This site, on a response regulator from Bacillota, posed a mixed chemical problem: an antibody Fv had to cover aromatic and aliphatic side chains while accommodating the charged groups among them. The structures and outcomes described here were all computed rather than measured, so every effect on binding is an untested prediction.

The target: MKKILLVDDEQSFLQNLDMALSKYFEIYAATGVREAIDILKQNVIDLICSDLYMRDGTGVDLLQEVKKNHRNIPFILLSGIEYNWDIKMAEHYGAIFIPKGEFDLIKQIVTIADL

The starting Fv: VH: DVQLQESGPSLVKPSQTLSLTCSVTGDSVSNGFWSWIRKFPGNRLEYMGYVFSDGTTQYNPSLKSRISITRDTSKNQYYLDLNSVTTEDTATYYCANLGQGYWGQGTLVTVSA VL: DIVLTQSPATLSVTPGNSVSLSCRASQSVYKSLHWYQQKSHESPRLLIKALSILASGIPSRFSGSGSGTDFTLSINSVETEDFGMYFCQQRYNDFATFGGGTKLEIK

Numbering is sequential along each chain, and residues without a heavy-chain or light-chain label belong to the target. Initially both chains converged on helical W85. The heavy chain continued past K88 and M89 to H92, while the light chain covered the loops bearing Y53 and I81. This design was the first baseline.

The first trial, heavy-chain F52V with light-chain S52D, was predicted to bind more loosely than the baseline. The phenylalanine had spanned K88, M89 and H92, a stretch probably too long for valine, whereas the serine only grazed R55. The variant could not be placed reliably, so its contacts were unknown.

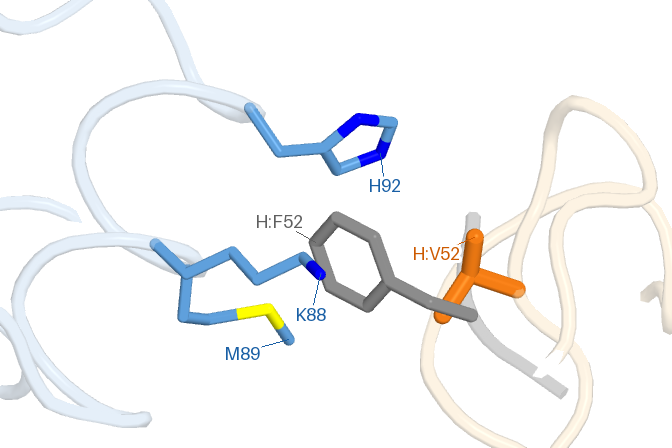
Heavy-chain F52V laid onto the earlier pose by K88, M89 and H92, with the old side chain gray, the new one orange and target residues blue. Throughout, dashed lines are the polar contacts of just the one model drawn; some don't hold up in repeat predictions, and the text doesn't count them.

Heavy-chain F52L with light-chain N93R was a predicted step backward. Leucine kept H92 but lost K88 and M89, again suggesting that the ring's breadth mattered. Arginine traded a backbone hydrogen bond to W85 for a salt bridge with E82, and heavy-chain N31 lost its bond to H92.

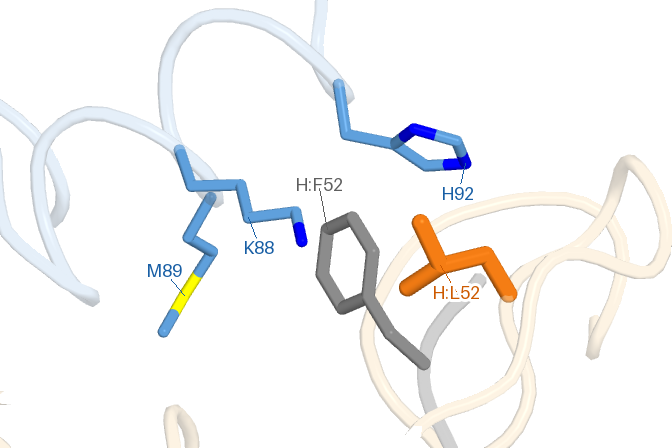
Heavy-chain F52L beside K88, M89 and H92.

Heavy-chain F33I with light-chain I53D made predicted binding far worse. The phenylalanine had rested against W85 and K88, and the light-chain isoleucine against D56 and G57. No dependable pose emerged, but losing a ring and putting a carboxylate beside D56 were both plausible costs.

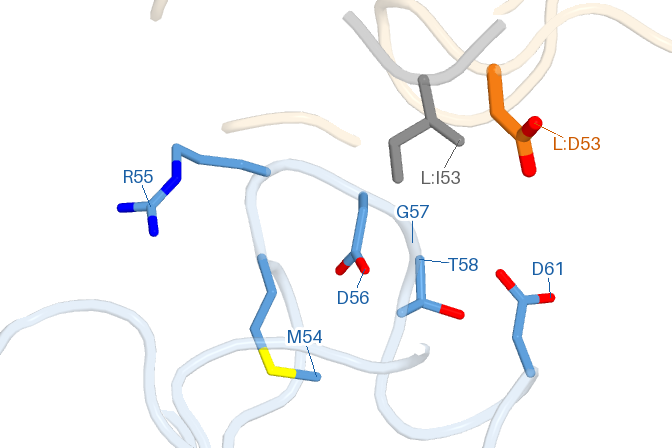
Light-chain I53D with the target's M54 through T58 and D61.

Heavy-chain F33I, paired this time with light-chain F95Y, was expected to loosen binding. The light-chain phenylalanine had only brushed W85, so I suspected the shared isoleucine, a poor substitute for a flat ring. The pose was too uncertain to confirm that.

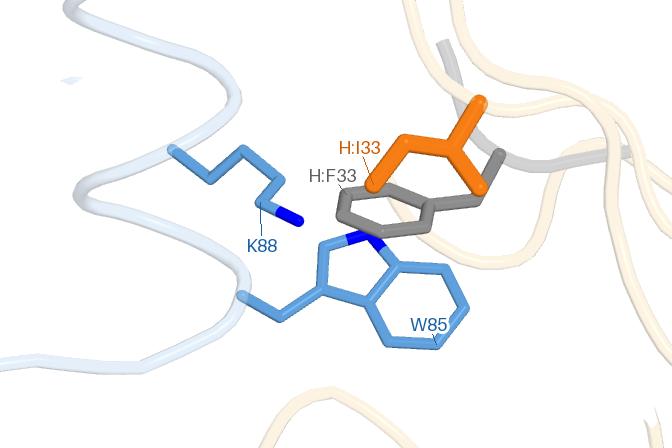
Heavy-chain F33I beside W85 and K88.

Heavy-chain S53D with light-chain Y30S was a large predicted setback. The heavy-chain serine had hydrogen-bonded to H92, and the light-chain tyrosine had covered Y53 and I81. Exposing that hydrophobic patch may have hurt, although the model gave no trustworthy placement.

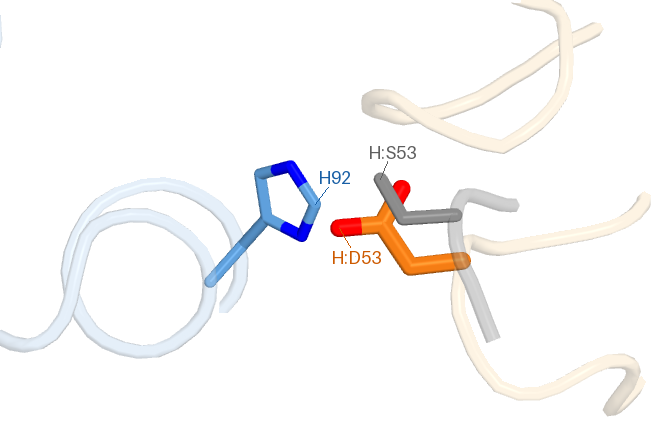
Heavy-chain S53D beside H92.

Heavy-chain Y50Q with light-chain D94F was expected to bind far worse. Both original residues had engaged W85, the tyrosine through its side chain and the aspartate through its backbone. With the pose unresolved, I could not separate the loss of one ring from possible crowding by another.

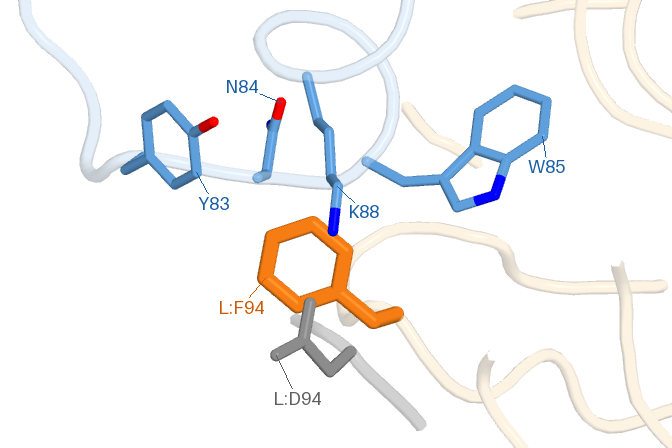
Light-chain D94F among Y83, N84, W85 and K88.

Light-chain Y30I with light-chain K31F was predicted to bind much more loosely. Both original side chains had lain against Y53, with the tyrosine also reaching I81. No convincing pose formed, suggesting that hydrophobicity alone did not satisfy this patch.

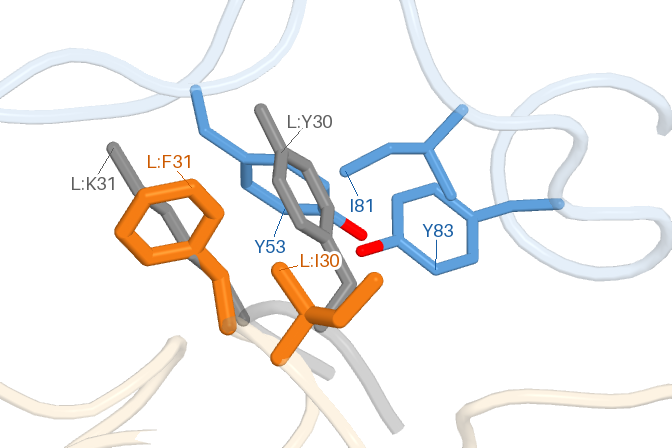
Light-chain Y30I and K31F near Y53, I81 and Y83.

Light-chain Y30I with light-chain N93W was a long step backward in predicted binding. It removed the same ring and added bulk where the backbone had bonded to W85. The pose was again uncertain, but every pairing that replaced light-chain Y30 had fared badly.

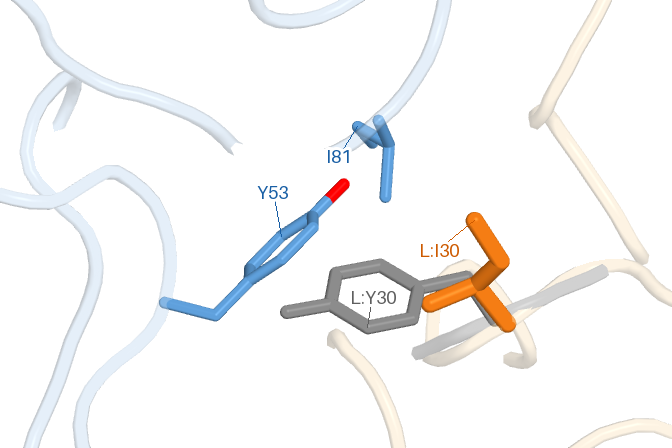
Light-chain Y30I laid onto the earlier pose beside Y53 and I81.

Heavy-chain F33Y with heavy-chain S53A improved predicted binding and became the baseline. Tyrosine preserved the ring's contacts with W85 and K88 and added a hydrogen bond to the W85 backbone, an attractive explanation, though not an isolated one. Alanine still touched H92 without the serine's hydrogen bond. Heavy-chain T56 gained a bond to K88, while heavy-chain N31 lost its bond to H92.

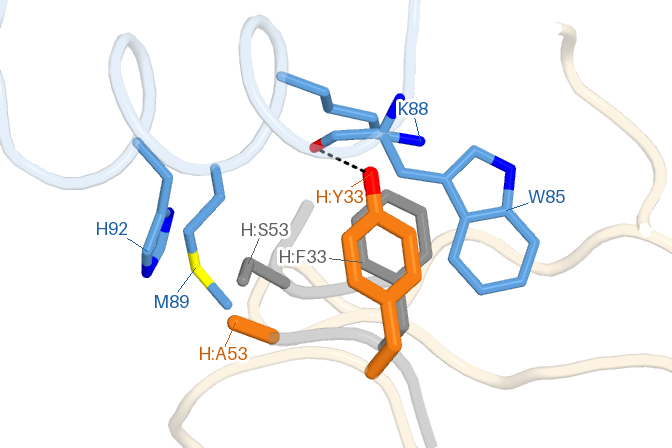
Heavy-chain F33Y and S53A with W85, K88, M89 and H92.

Light-chain K31P with light-chain F95P was expected to leave the binder far looser. The lysine had leaned on Y53, while the phenylalanine hardly met W85. Proline restricts the backbone and may have distorted either loop, but there was no reliable pose to inspect.

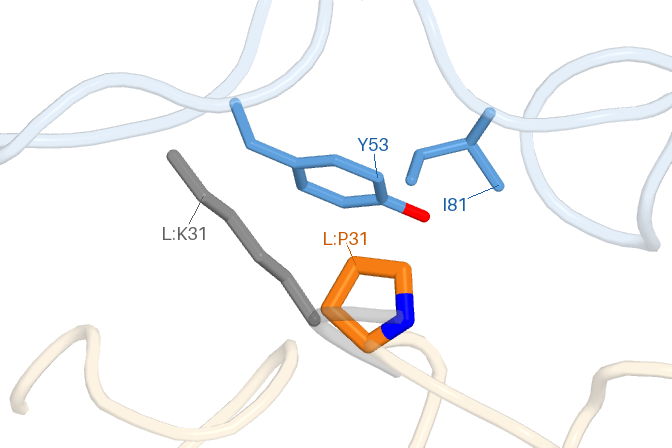
Light-chain K31P near Y53 and I81.

Heavy-chain G99Y with light-chain N93Q was a predicted improvement, and both were carried forward. Glycine had made no persistent contact, whereas tyrosine reached V60, W85, D86 and M89 and hydrogen-bonded to D86. A ring with a polar tip seemed well suited to nonpolar surface bordering a carboxylate. Glutamine retained the backbone bond to W85.

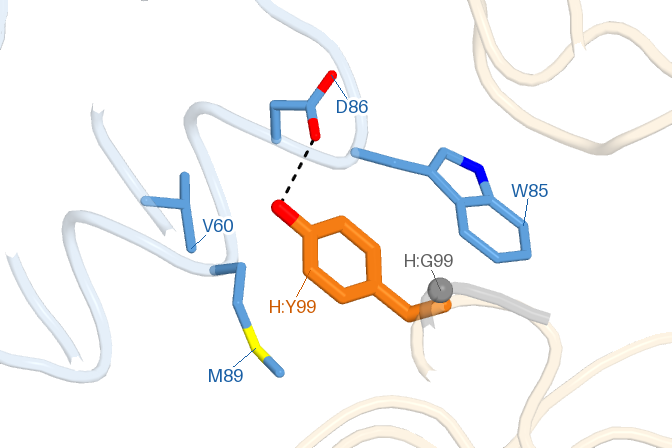
Heavy-chain G99Y among V60, W85, D86 and M89.

Heavy-chain S30H with light-chain I53Q made the modeled binding worse. Histidine, like serine, only skimmed H92, and glutamine touched D56 as well as the isoleucine's G57. These contacts did not explain the loss.

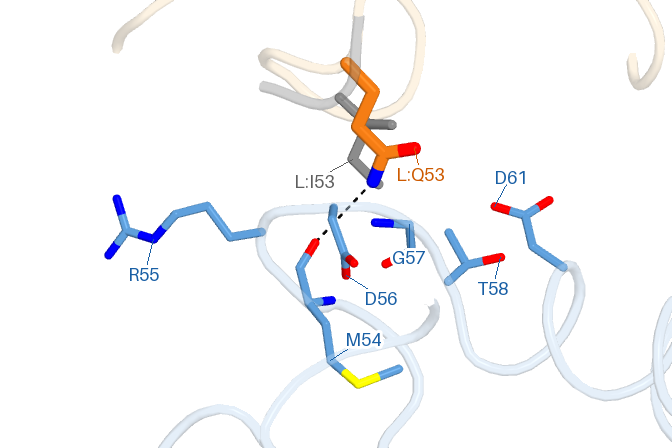
Light-chain I53Q with the target's M54 through T58 and D61.

Heavy-chain Y33F with heavy-chain Y99N was predicted to loosen binding greatly. Phenylalanine kept W85, K88 and M89 but could not bond to the W85 backbone. Asparagine retained only M89, giving up V60, W85 and the bond to D86. The result fitted the value of these tyrosines without apportioning it between them.

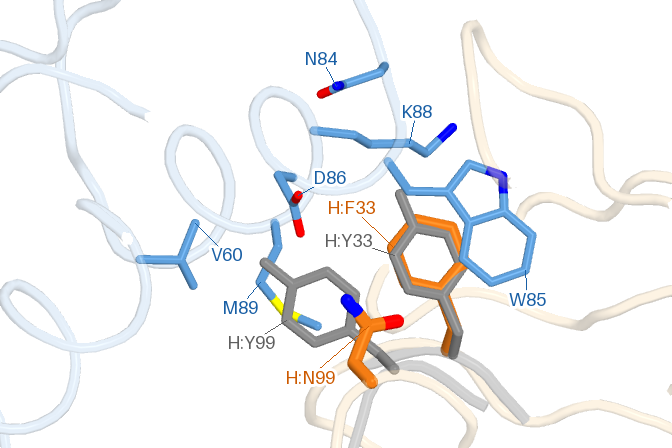
Heavy-chain Y33F and Y99N with V60, N84, W85, D86, K88 and M89.

Heavy-chain N31Q with heavy-chain T56S was neither a predicted gain nor a loss, and the baseline stood. Serine preserved the threonine's hydrogen bond to K88. The longer glutamine bonded to H92, which asparagine had scarcely reached, to no evident benefit.

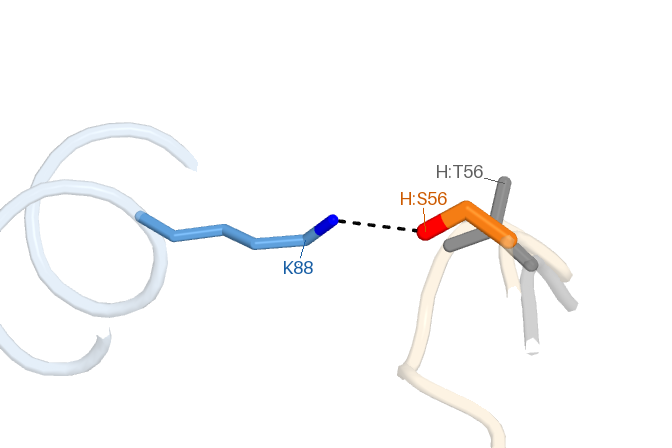
Heavy-chain T56S beside K88.

Heavy-chain A53T with light-chain R91Y was predicted to bind less well. Threonine touched H92 as alanine had. Tyrosine kept the arginine's contact with W85, reached N84 and bonded to D86, while light-chain S32 gained bonds to Y53 and N84. These added contacts left the decline unexplained.

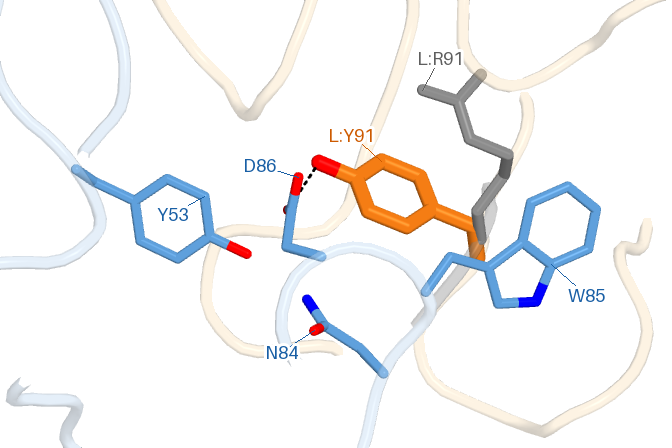
Light-chain R91Y with the target's Y53, N84, W85 and D86.

Heavy-chain Y33I with heavy-chain T56K was expected to bind more loosely. Isoleucine held only M89, losing W85 and K88, and lysine lay against H92 where threonine had bonded to K88. The whole pose shifted, taking heavy-chain F52 from K88 and M89 to Y93. Either the missing ring or repulsion between lysines could have moved it.

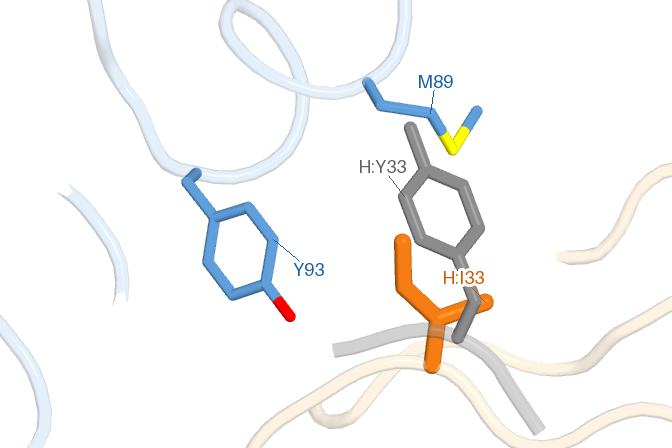
Heavy-chain Y33I near M89 and Y93, with the old binder laid onto the new pose.

Heavy-chain G32S with light-chain R91Y improved predicted binding and became the baseline. Serine settled against M89, which glycine had only grazed, and tyrosine took over the arginine's contact with W85. The backbone of heavy-chain S30 bonded to H92, and light-chain K31 bonded to the backbone of M54 and R55, although heavy-chain Y99 lost V60. Since light-chain R91Y had fared worse alongside heavy-chain A53T, the partner mutation evidently mattered.

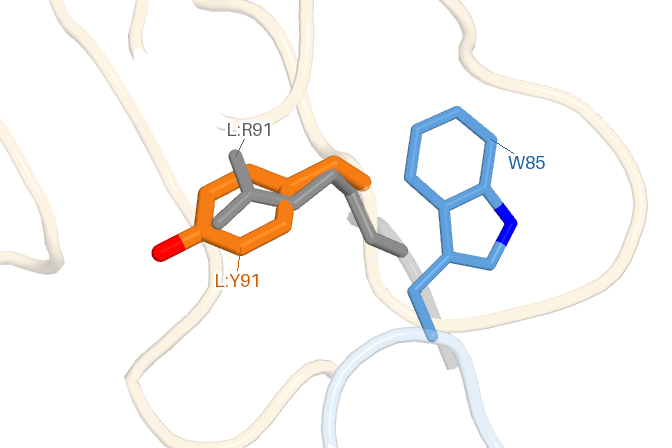
Light-chain R91Y beside W85.

Heavy-chain Y33K with light-chain Q93H made predicted binding far worse. Lysine still touched W85 but lost the hydrogen bond, K88 and M89, and its charge may have been unwelcome near K88. The glutamine had by then been bonding to E82 and touching N84; histidine instead made a backbone bond to W85.

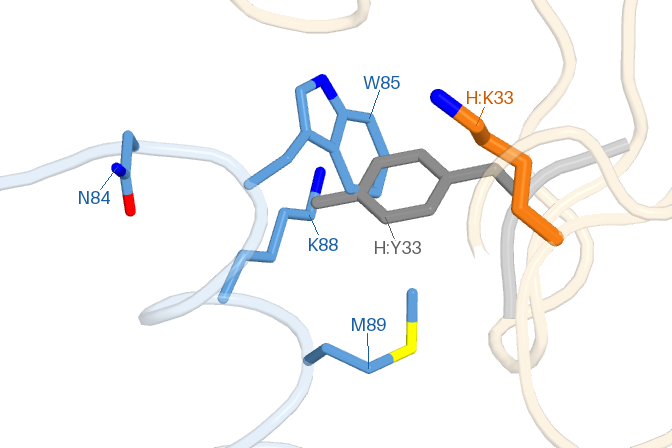
Heavy-chain Y33K with N84, W85, K88 and M89.

The best design overall carried heavy-chain G32S, F33Y, S53A and G99Y with light-chain R91Y and N93Q. Its interface was confidently modeled, and its predicted binding was far better than at the start.

The final Fv: VH: DVQLQESGPSLVKPSQTLSLTCSVTGDSVSNSYWSWIRKFPGNRLEYMGYVFADGTTQYNPSLKSRISITRDTSKNQYYLDLNSVTTEDTATYYCANLYQGYWGQGTLVTVSA VL: DIVLTQSPATLSVTPGNSVSLSCRASQSVYKSLHWYQQKSHESPRLLIKALSILASGIPSRFSGSGSGTDFTLSINSVETEDFGMYFCQQYYQDFATFGGGTKLEIK

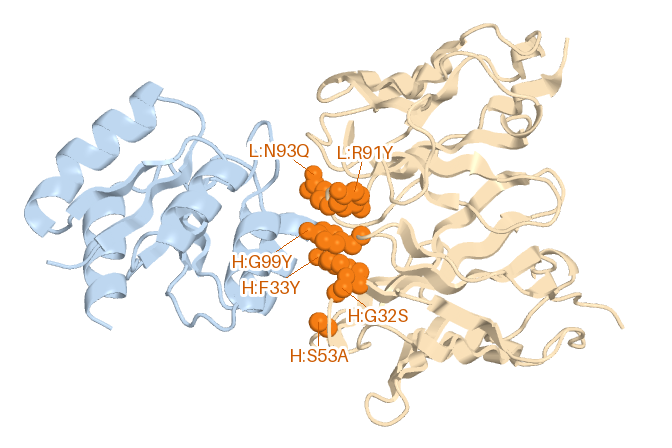
The final complex, with the target pale blue, the binder pale orange and side chains that differ from the start as orange spheres.

Taken together, the predictions favored surrounding W85 with rings, from heavy-chain Y33, Y50 and Y99 and light-chain Y91, backed by main-chain hydrogen bonds from light-chain Y92 and D94. Tyrosine appeared especially apt where its hydroxyl found a partner, the W85 backbone for heavy-chain Y33 and D86 for heavy-chain Y99. On the flanks, they favored keeping heavy-chain F52 across K88, M89 and H92, and light-chain Y30 over Y53 and I81. Small residues at heavy-chain 32 and 53 suited the helix face, while light-chain K31 and Q93 supplied polar contacts to the loops.

Because mutations came in pairs, these preferences remained inferences. The predictions argued against replacing the interface rings with aliphatic or polar side chains, placing like charges near K88 or D56, and introducing prolines into the light-chain loops. An added hydrogen bond or salt bridge did not by itself ensure better predicted binding.